Design review of a nanobody against a HAMP domain-containing histidine kinase

The target was a HAMP domain-containing histidine kinase from a Chitinophagaceae bacterium, possibly a single domain of it: MKNMIAEQQTTSRLFQLVEQLVRSSQPSLTKSHSCVVNDIPEDLLVHTDQEMLSTVISGMLGIAITNAKDSCIRISATMNSNMVNLDLRDYNRFNSYSSASGLRHMQTLVSRIGGTLALVSRRQGEKTIALSFPCRQDAA

The starting nanobody was: EVQLVESGGGLVQTGDSLRLSCAASGSDGGIDASAWFRQAPGKQRELVARVLKSGETNYADFAKVRFTISRDTAKQTVYLQMSSLRPEDTAVYYCAVIIDIIEYWGQGTQVTVSS

This is the structural model for those sequences.
């Protein structure tokens, strides 16, 4: 059975969506002495449930910021094979994303946009929250 | 403690079929998502297909018609059925799974398709 919420999908620029969420997070960023660098390509278009995506990304930011101290958090995204891969990296390699339970709680929400959420540890201290979701890029 | 073992790769001819398997061991938790990726020499690793816990699947455009991802949750195993293989499908194929928000990768299995 087709999902009745398919009519809620819209096309938006992912960069601008994330900029708005970062601005909303500025008080928390100031309190933690941290910043966000938005490395998302300005012309990357996503076609998905924008409200749901905003909720997911806001949750990811909240988890990262709550655990940050004197950090530079980098956000990047790529599109490959009709999948968007959005990474939230913590520049301070000694910070810890200790709230794995918060990320687990978000898995159900992420699945509603057809996506996956994972915590990836690359090097000592470096943490990445990785979101992947399906998206058809609209024709120019 | 989670380990992924891929199998089923090998040398085949154009037009052949091949079934890749990826068995996960060492986990009590369910698999939230499974995927196959591939990397040809000199190219970036790319998604082939994935399947979510819900059963929802996504395929790369090159795989939509010829490849099928499936899983056997009782065996904690993910499969990639590849049909009508072409030389451009030659690559190392990697299995990846997400269990309890952690992403795990296999060592890869080589698929070589000769003319």
């Amino acid at each position: 059975m087709k999902n009745m919420i398919a009519e809620q999908q819209t096309t938006s620029r992912l960069f601008q969506l994330v900029e708005q969420l970062v601005r909303s997070s500025q008080p928390s960023l100031t309190k933690s002495h941290s910043c966000v660098v938005n490395d998302i390509p300005e012309d990357l278009l996503v076609h998905t449930d924008q409200e749901m995506l905003s909720t997911v990304i806001s949750g990811m930011l909240g988890i990262a910021i709550t655990n940050a101290k004197d950090s530079c958090i980098r956000i990047s995204a790529t599109m490959n094979s009709n999948m968007v891969n959005l990474d939230l990296r913590d520049y301070n390699r000694f910070n810890s994303y200790s709230s794995a339970s918060g990320l687990r709680h978000m898995q159900t929400l992420v699945s509603r946009i057809g996506g996956t959420l994972a915590l990836v540890s690359r090097r000592q201290g470096e943490k990445t929250i990785a979101l992947s979701f399906p998206c058809r890029q609209d024709a120019a | 403690e989670v380990q992924l073992v891929e199998s089923g790769g090998g040398l085949v001819q154009t037009g052949d079929s091949l079934r890749l398997s990826c068995a996960a061991s060492g986990s009590d938790g369910g698999i939230d998502a499974s995927a196959w990726f591939r990397q040809a020499p000199g190219k970036q690793r790319e998604l082939v297909a994935r399947v979510l816990k819900s059963g929802e699947t996504n395929y790369a455009d090159f795989a939509k018609v010829r490849f099928t991802i499936s899983r056997d949750t009782a065996k904690q195993t993910v499969y990639l059925q590849m049909s009508s293989l072409r030389p451009e499908d030659t690559a190392v194929y990697y299995c990846a799974v997400i269990i309890d928000i952690i992403e795990y990768w296999g060592q890869g299995t080589q698929v070589t398709v000769s003319s």

The site combined a helical stretch of the target, from A100 to S111, with strands carrying M83 and T116 to V120 and their adjoining loops. The nanobody's CDR3 lay across helix and strand, while CDR2 faced target M83 and G114. Numbering is sequential along each chain, and all replacements were in the binder. The structures and outcomes described here were all computed, and none was measured.

The first variant, D to I at position 32 in CDR1, was predicted to be strongly beneficial and became the current lead. Both side chains only grazed target Q107, although binder D100 gained a backbone hydrogen bond to that residue. Removing a charge from beside the helix may have mattered more than any direct contact.

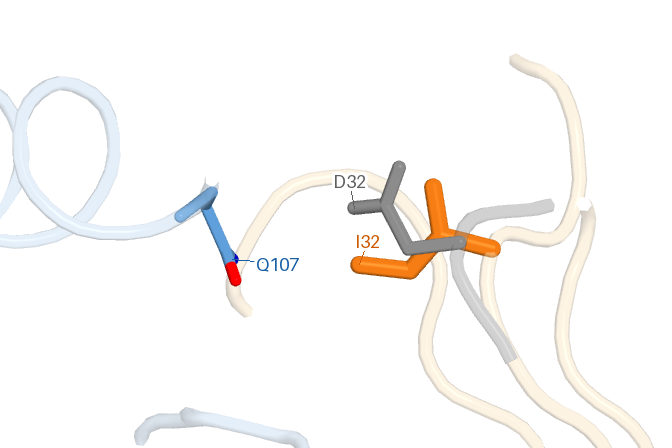
D to I at position 32 near target Q107, with the old side chain gray, the new one orange and the target blue. Only one of the repeated predictions is pictured each time, with dashes for its possible hydrogen bonds; the text goes by what most predictions agree on, which may be fewer bonds.

Combining G to P at position 30 with N to W at position 58 strengthened the modelled interaction, and both were kept. Position 30 made no lasting contact either way. In CDR2, N58 had rested on target M83 alone, whereas the broad tryptophan ring also reached S81 and P134. Binder R50 gained packing and a hydrogen bond with target T116. The added coverage is a plausible cause, but proline may also have helped by stiffening CDR1.

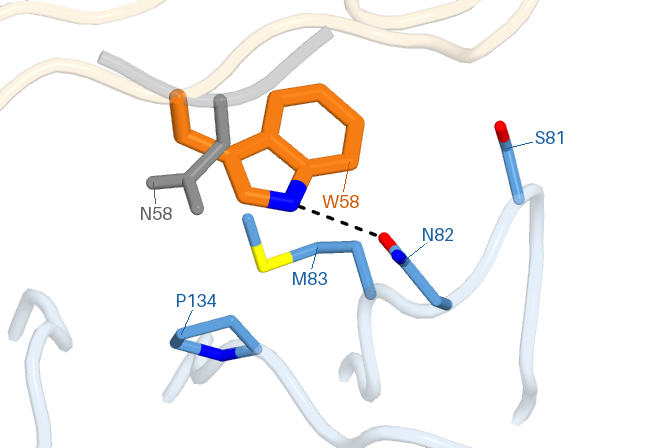
N to W at position 58, with target S81, N82, M83 and P134.

R to K at position 50 with D to G at position 100 was predicted to be deleterious. Lysine hydrogen-bonded to target T116 and S132 but gave up arginine's packing on M83 and T116 and its bond to the G114 backbone. Glycine kept the backbone bond to target Q107 but lost the packing and salt bridge with R104. Either loss could explain the result.

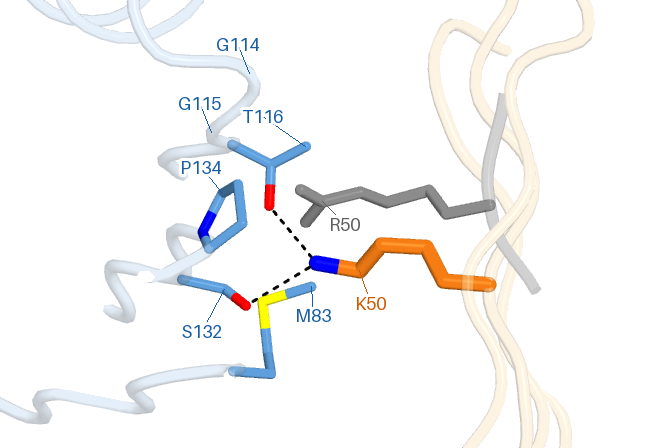
R to K at position 50, with target M83, G114, T116 and S132.

With I to W at position 32 and I to F at position 102, the modelled interaction grew stronger, and this variant became the current lead. Tryptophan lay against target Q107 and T108, on a helix that isoleucine had hardly reached. In CDR3, I102 had packed against target L119, while phenylalanine only brushed A118 and L119. The contacts suggest a gain at position 32, though neither replacement was tried alone.

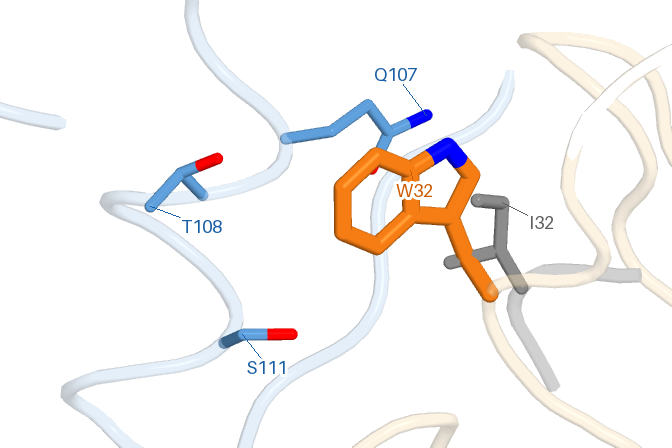
I to W at position 32, with target Q107, T108 and S111.

L to Q at position 52 made the modelled interaction much weaker. This CDR2 leucine had sat against target G114, and glutamine instead hydrogen-bonded to the backbone of G114 and G115. Glycine leaves a shallow surface that a nonpolar side chain can cover, and the new bonds probably did not repay the cost of stripping water from an amide.

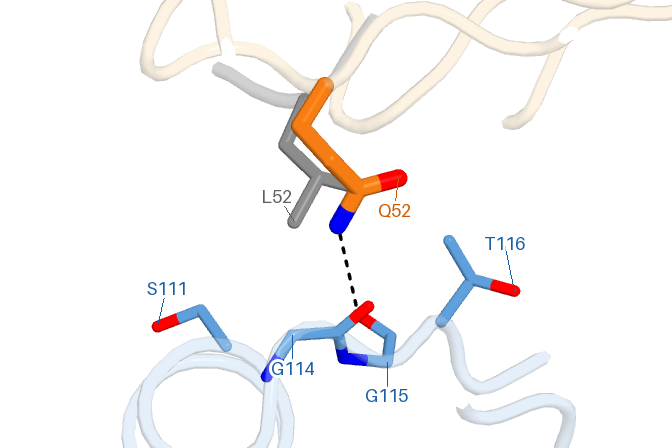
L to Q at position 52, with target S111, G114, G115 and T116.

W to D at position 32 with W to N at position 58 was predicted to be strongly deleterious. Aspartate lost the packing on target Q107 and T108. Asparagine still met target M83, by now W58's only steady partner, but offered less surface. Binder R50 also lost its packing on target T116, and a new contact between binder I101 and target Q107 evidently did not compensate.

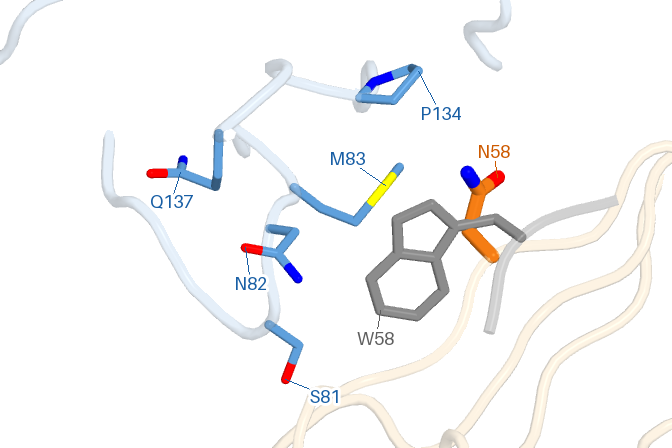
W to N at position 58, with target S81, N82, M83 and P134.

T to V at position 57 was predicted to be neutral, so the current lead kept threonine. Neither residue at this CDR2 position engaged the target steadily, which may be why exchanging a hydroxyl for a methyl group mattered little.

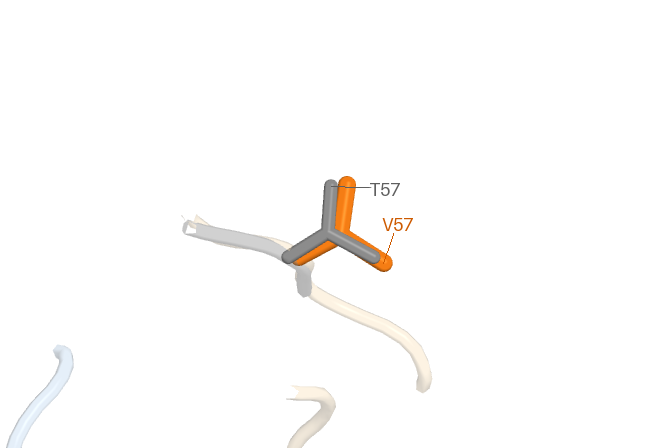
T to V at position 57, with no target residue close enough to draw.

A much weaker modelled interaction followed W to N at position 58 with F to I at position 102. Asparagine only skimmed target M83 and P134, and binder framework residue L47 lost its contact with M83. Position 102 touched target A118 and L119 lightly in both designs. Poorer coverage of the methionine seems the likelier cause, although the two effects were not separated.

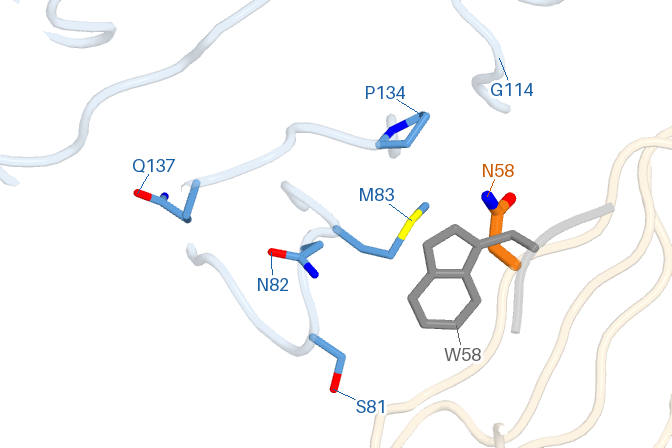
W to N at position 58, with target M83, G114 and P134 among its neighbors.

D to N at position 100 with E to D at position 103 was predicted to be highly deleterious. In the current lead, binder D100 formed a salt bridge with target R104, and binder E103 lay against target V120. The variant could not be placed reliably, so its contacts are unknown. Neutralizing one acid and shortening the other may have loosened CDR3 at both points.

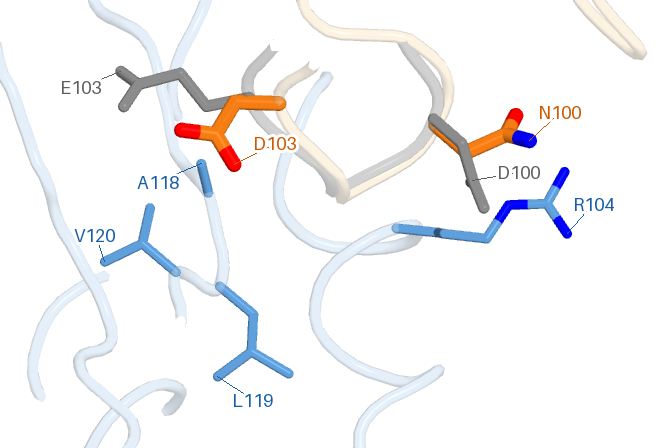
D to N at position 100 and E to D at position 103, with target R104 and V120.

Pairing R to Y at position 50 with T to A at position 57 weakened the modelled interaction greatly. No dependable binding geometry emerged. Since T57 had no steady contact and had tolerated valine, suspicion falls on the loss of arginine, which had spanned target M83 and T116 while bonding to the G114 backbone.

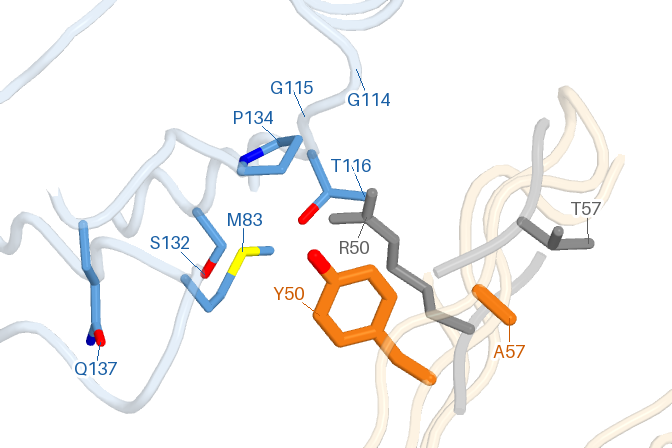
R to Y at position 50 and T to A at position 57, with target M83, G114 and T116.

W to D at position 32 with I to E at position 101 was also predicted to be strongly deleterious, and the variant's placement was uncertain. Binder I101 had nestled against target A100, L103 and R104, with a main-chain hydrogen bond to L119. A carboxylate would probably be costly to bury there, and the tryptophan that covered target Q107 and T108 was gone as well.

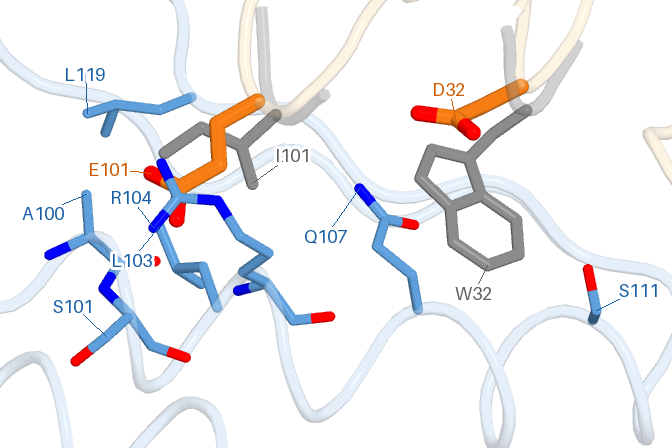
I to E at position 101 and W to D at position 32, laid onto the earlier design's pose, with target A100, L103, R104, Q107 and L119.

The variant carrying A to F at position 33 and R to K at position 50 had a far weaker modelled interaction and no trustworthy pose. Binder A33 had lain just within reach of target T116, so a phenyl ring may have crowded that strand. Lysine may again have failed to reproduce arginine's contacts.

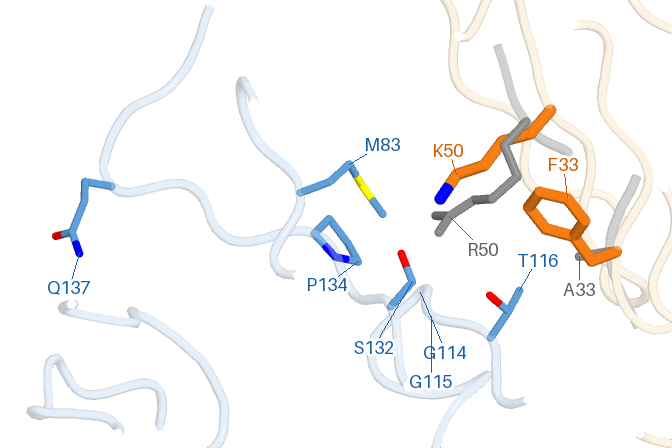
R to K at position 50 and A to F at position 33, with target M83, G114 and T116.

W to E at position 32 with W to N at position 58 was predicted to be markedly deleterious. Glutamate, though longer than aspartate, likewise found no steady contact to replace those with target Q107 and T108. Asparagine remained against target M83. Every return to N58 fared much worse, but always alongside another replacement.

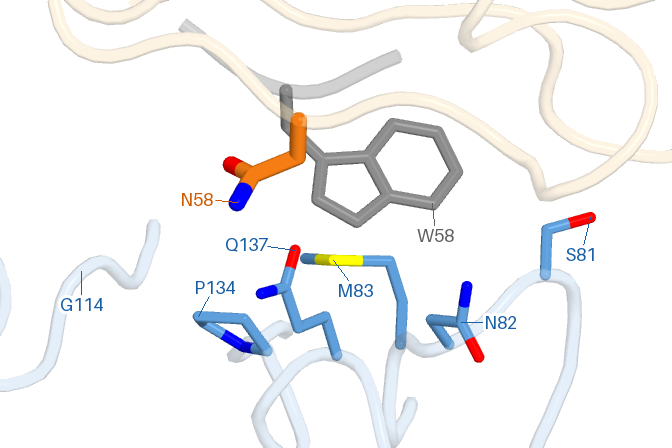
W to N at position 58, with target S81, N82, M83, G114, P134 and Q137.

I to Y at position 101 weakened the modelled interaction. Tyrosine kept isoleucine's contacts, added packing on target S101 and L119, and hydrogen-bonded to the S101 backbone. Elsewhere, binder L47 came away from target M83. The local contacts do not explain the decline, though the larger ring may have altered how the nanobody sat.

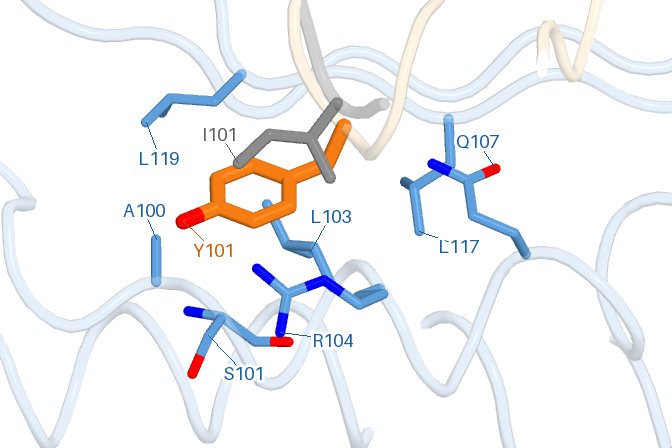
I to Y at position 101, with target A100, S101, L103, R104 and L119.

L to F at position 52 with W to D at position 58 left the modelled interaction far weaker. The nanobody shifted, with phenylalanine meeting target M83, G115 and T116 instead of G114, and aspartate lying against the nonpolar M83. Binder R50 traded its bond to target G114 for one to N85, and binder W32 traded target T108 for S111. Binder E56 reached target P134, while binder L47 lost M83. Extra bulk, a poorly placed charge or both may have driven the shift.

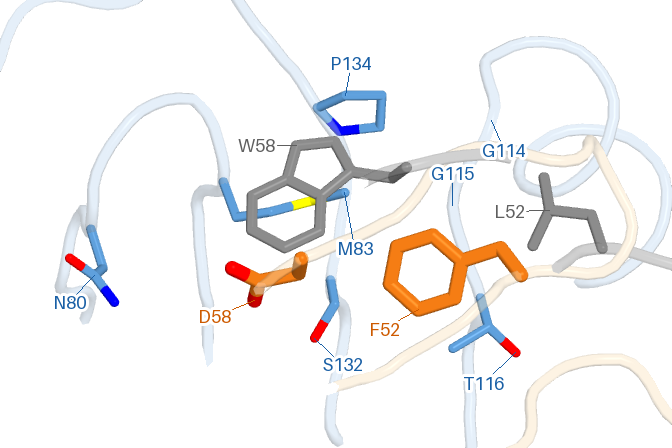
L to F at position 52 and W to D at position 58, with target M83, G114, G115 and T116.

W to L at position 58 with I to Y at position 98 was predicted to be deleterious. Leucine kept contact with target M83 and added P134. Tyrosine retained target T116 but lost isoleucine's contact with A118, and binder W32 lost target T108. A compact aliphatic residue may suit this strand better, but the smaller side chain at position 58 could also have contributed.

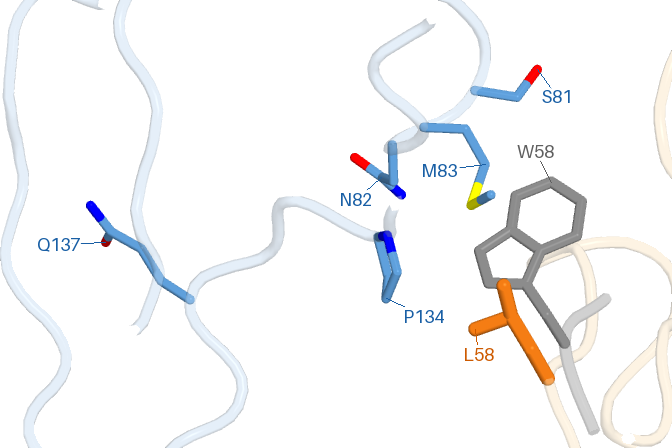
W to L at position 58, with target S81, N82, M83 and P134.

The best design overall was the fourth variant, which carried P30, W32, W58 and F102 and had a confidently modelled interface. Its predicted interaction was far stronger than that of the start. Its sequence was: EVQLVESGGGLVQTGDSLRLSCAASGSDGPIWASAWFRQAPGKQRELVARVLKSGETWYADFAKVRFTISRDTAKQTVYLQMSSLRPEDTAVYYCAVIIDIFEYWGQGTQVTVSS

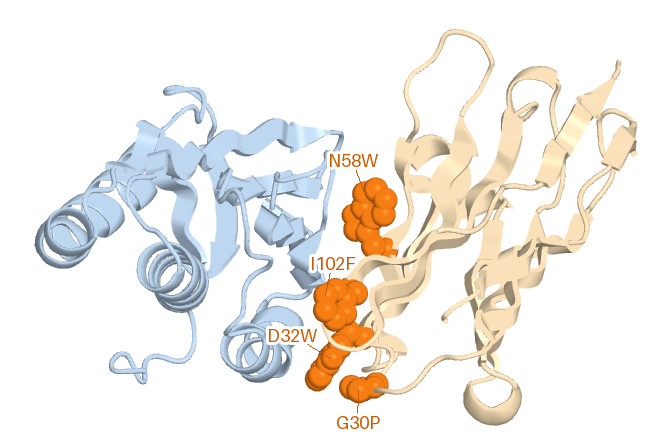
The final complex, with the target pale blue, the binder pale orange and side chains that differ from the start as orange spheres.

The predictions favored a binder that covers both the target helix and the M83 patch. At the helix, that meant tryptophan at position 32 against target Q107 and T108, aspartate at 100 paired with target R104, and isoleucine at 101, its backbone bonded to target L119. Along the strand, binder I98 covered target T116 and A118, and binder E103 met V120. Around target M83 and G114, the favored binder residues were L47, R50, L52 and W58. P30 and F102 were retained without separate evidence of benefit.

The clearest things to avoid, each tested alone, were glutamine at position 52 and tyrosine at 101, both predicted to weaken binding despite added hydrogen bonds. Paired replacements also argued, less directly, against acids at 32, 58 or 101, smaller residues at 58, aromatic rings at 33, 52 or 98, and giving up binder R50, D100 or E103.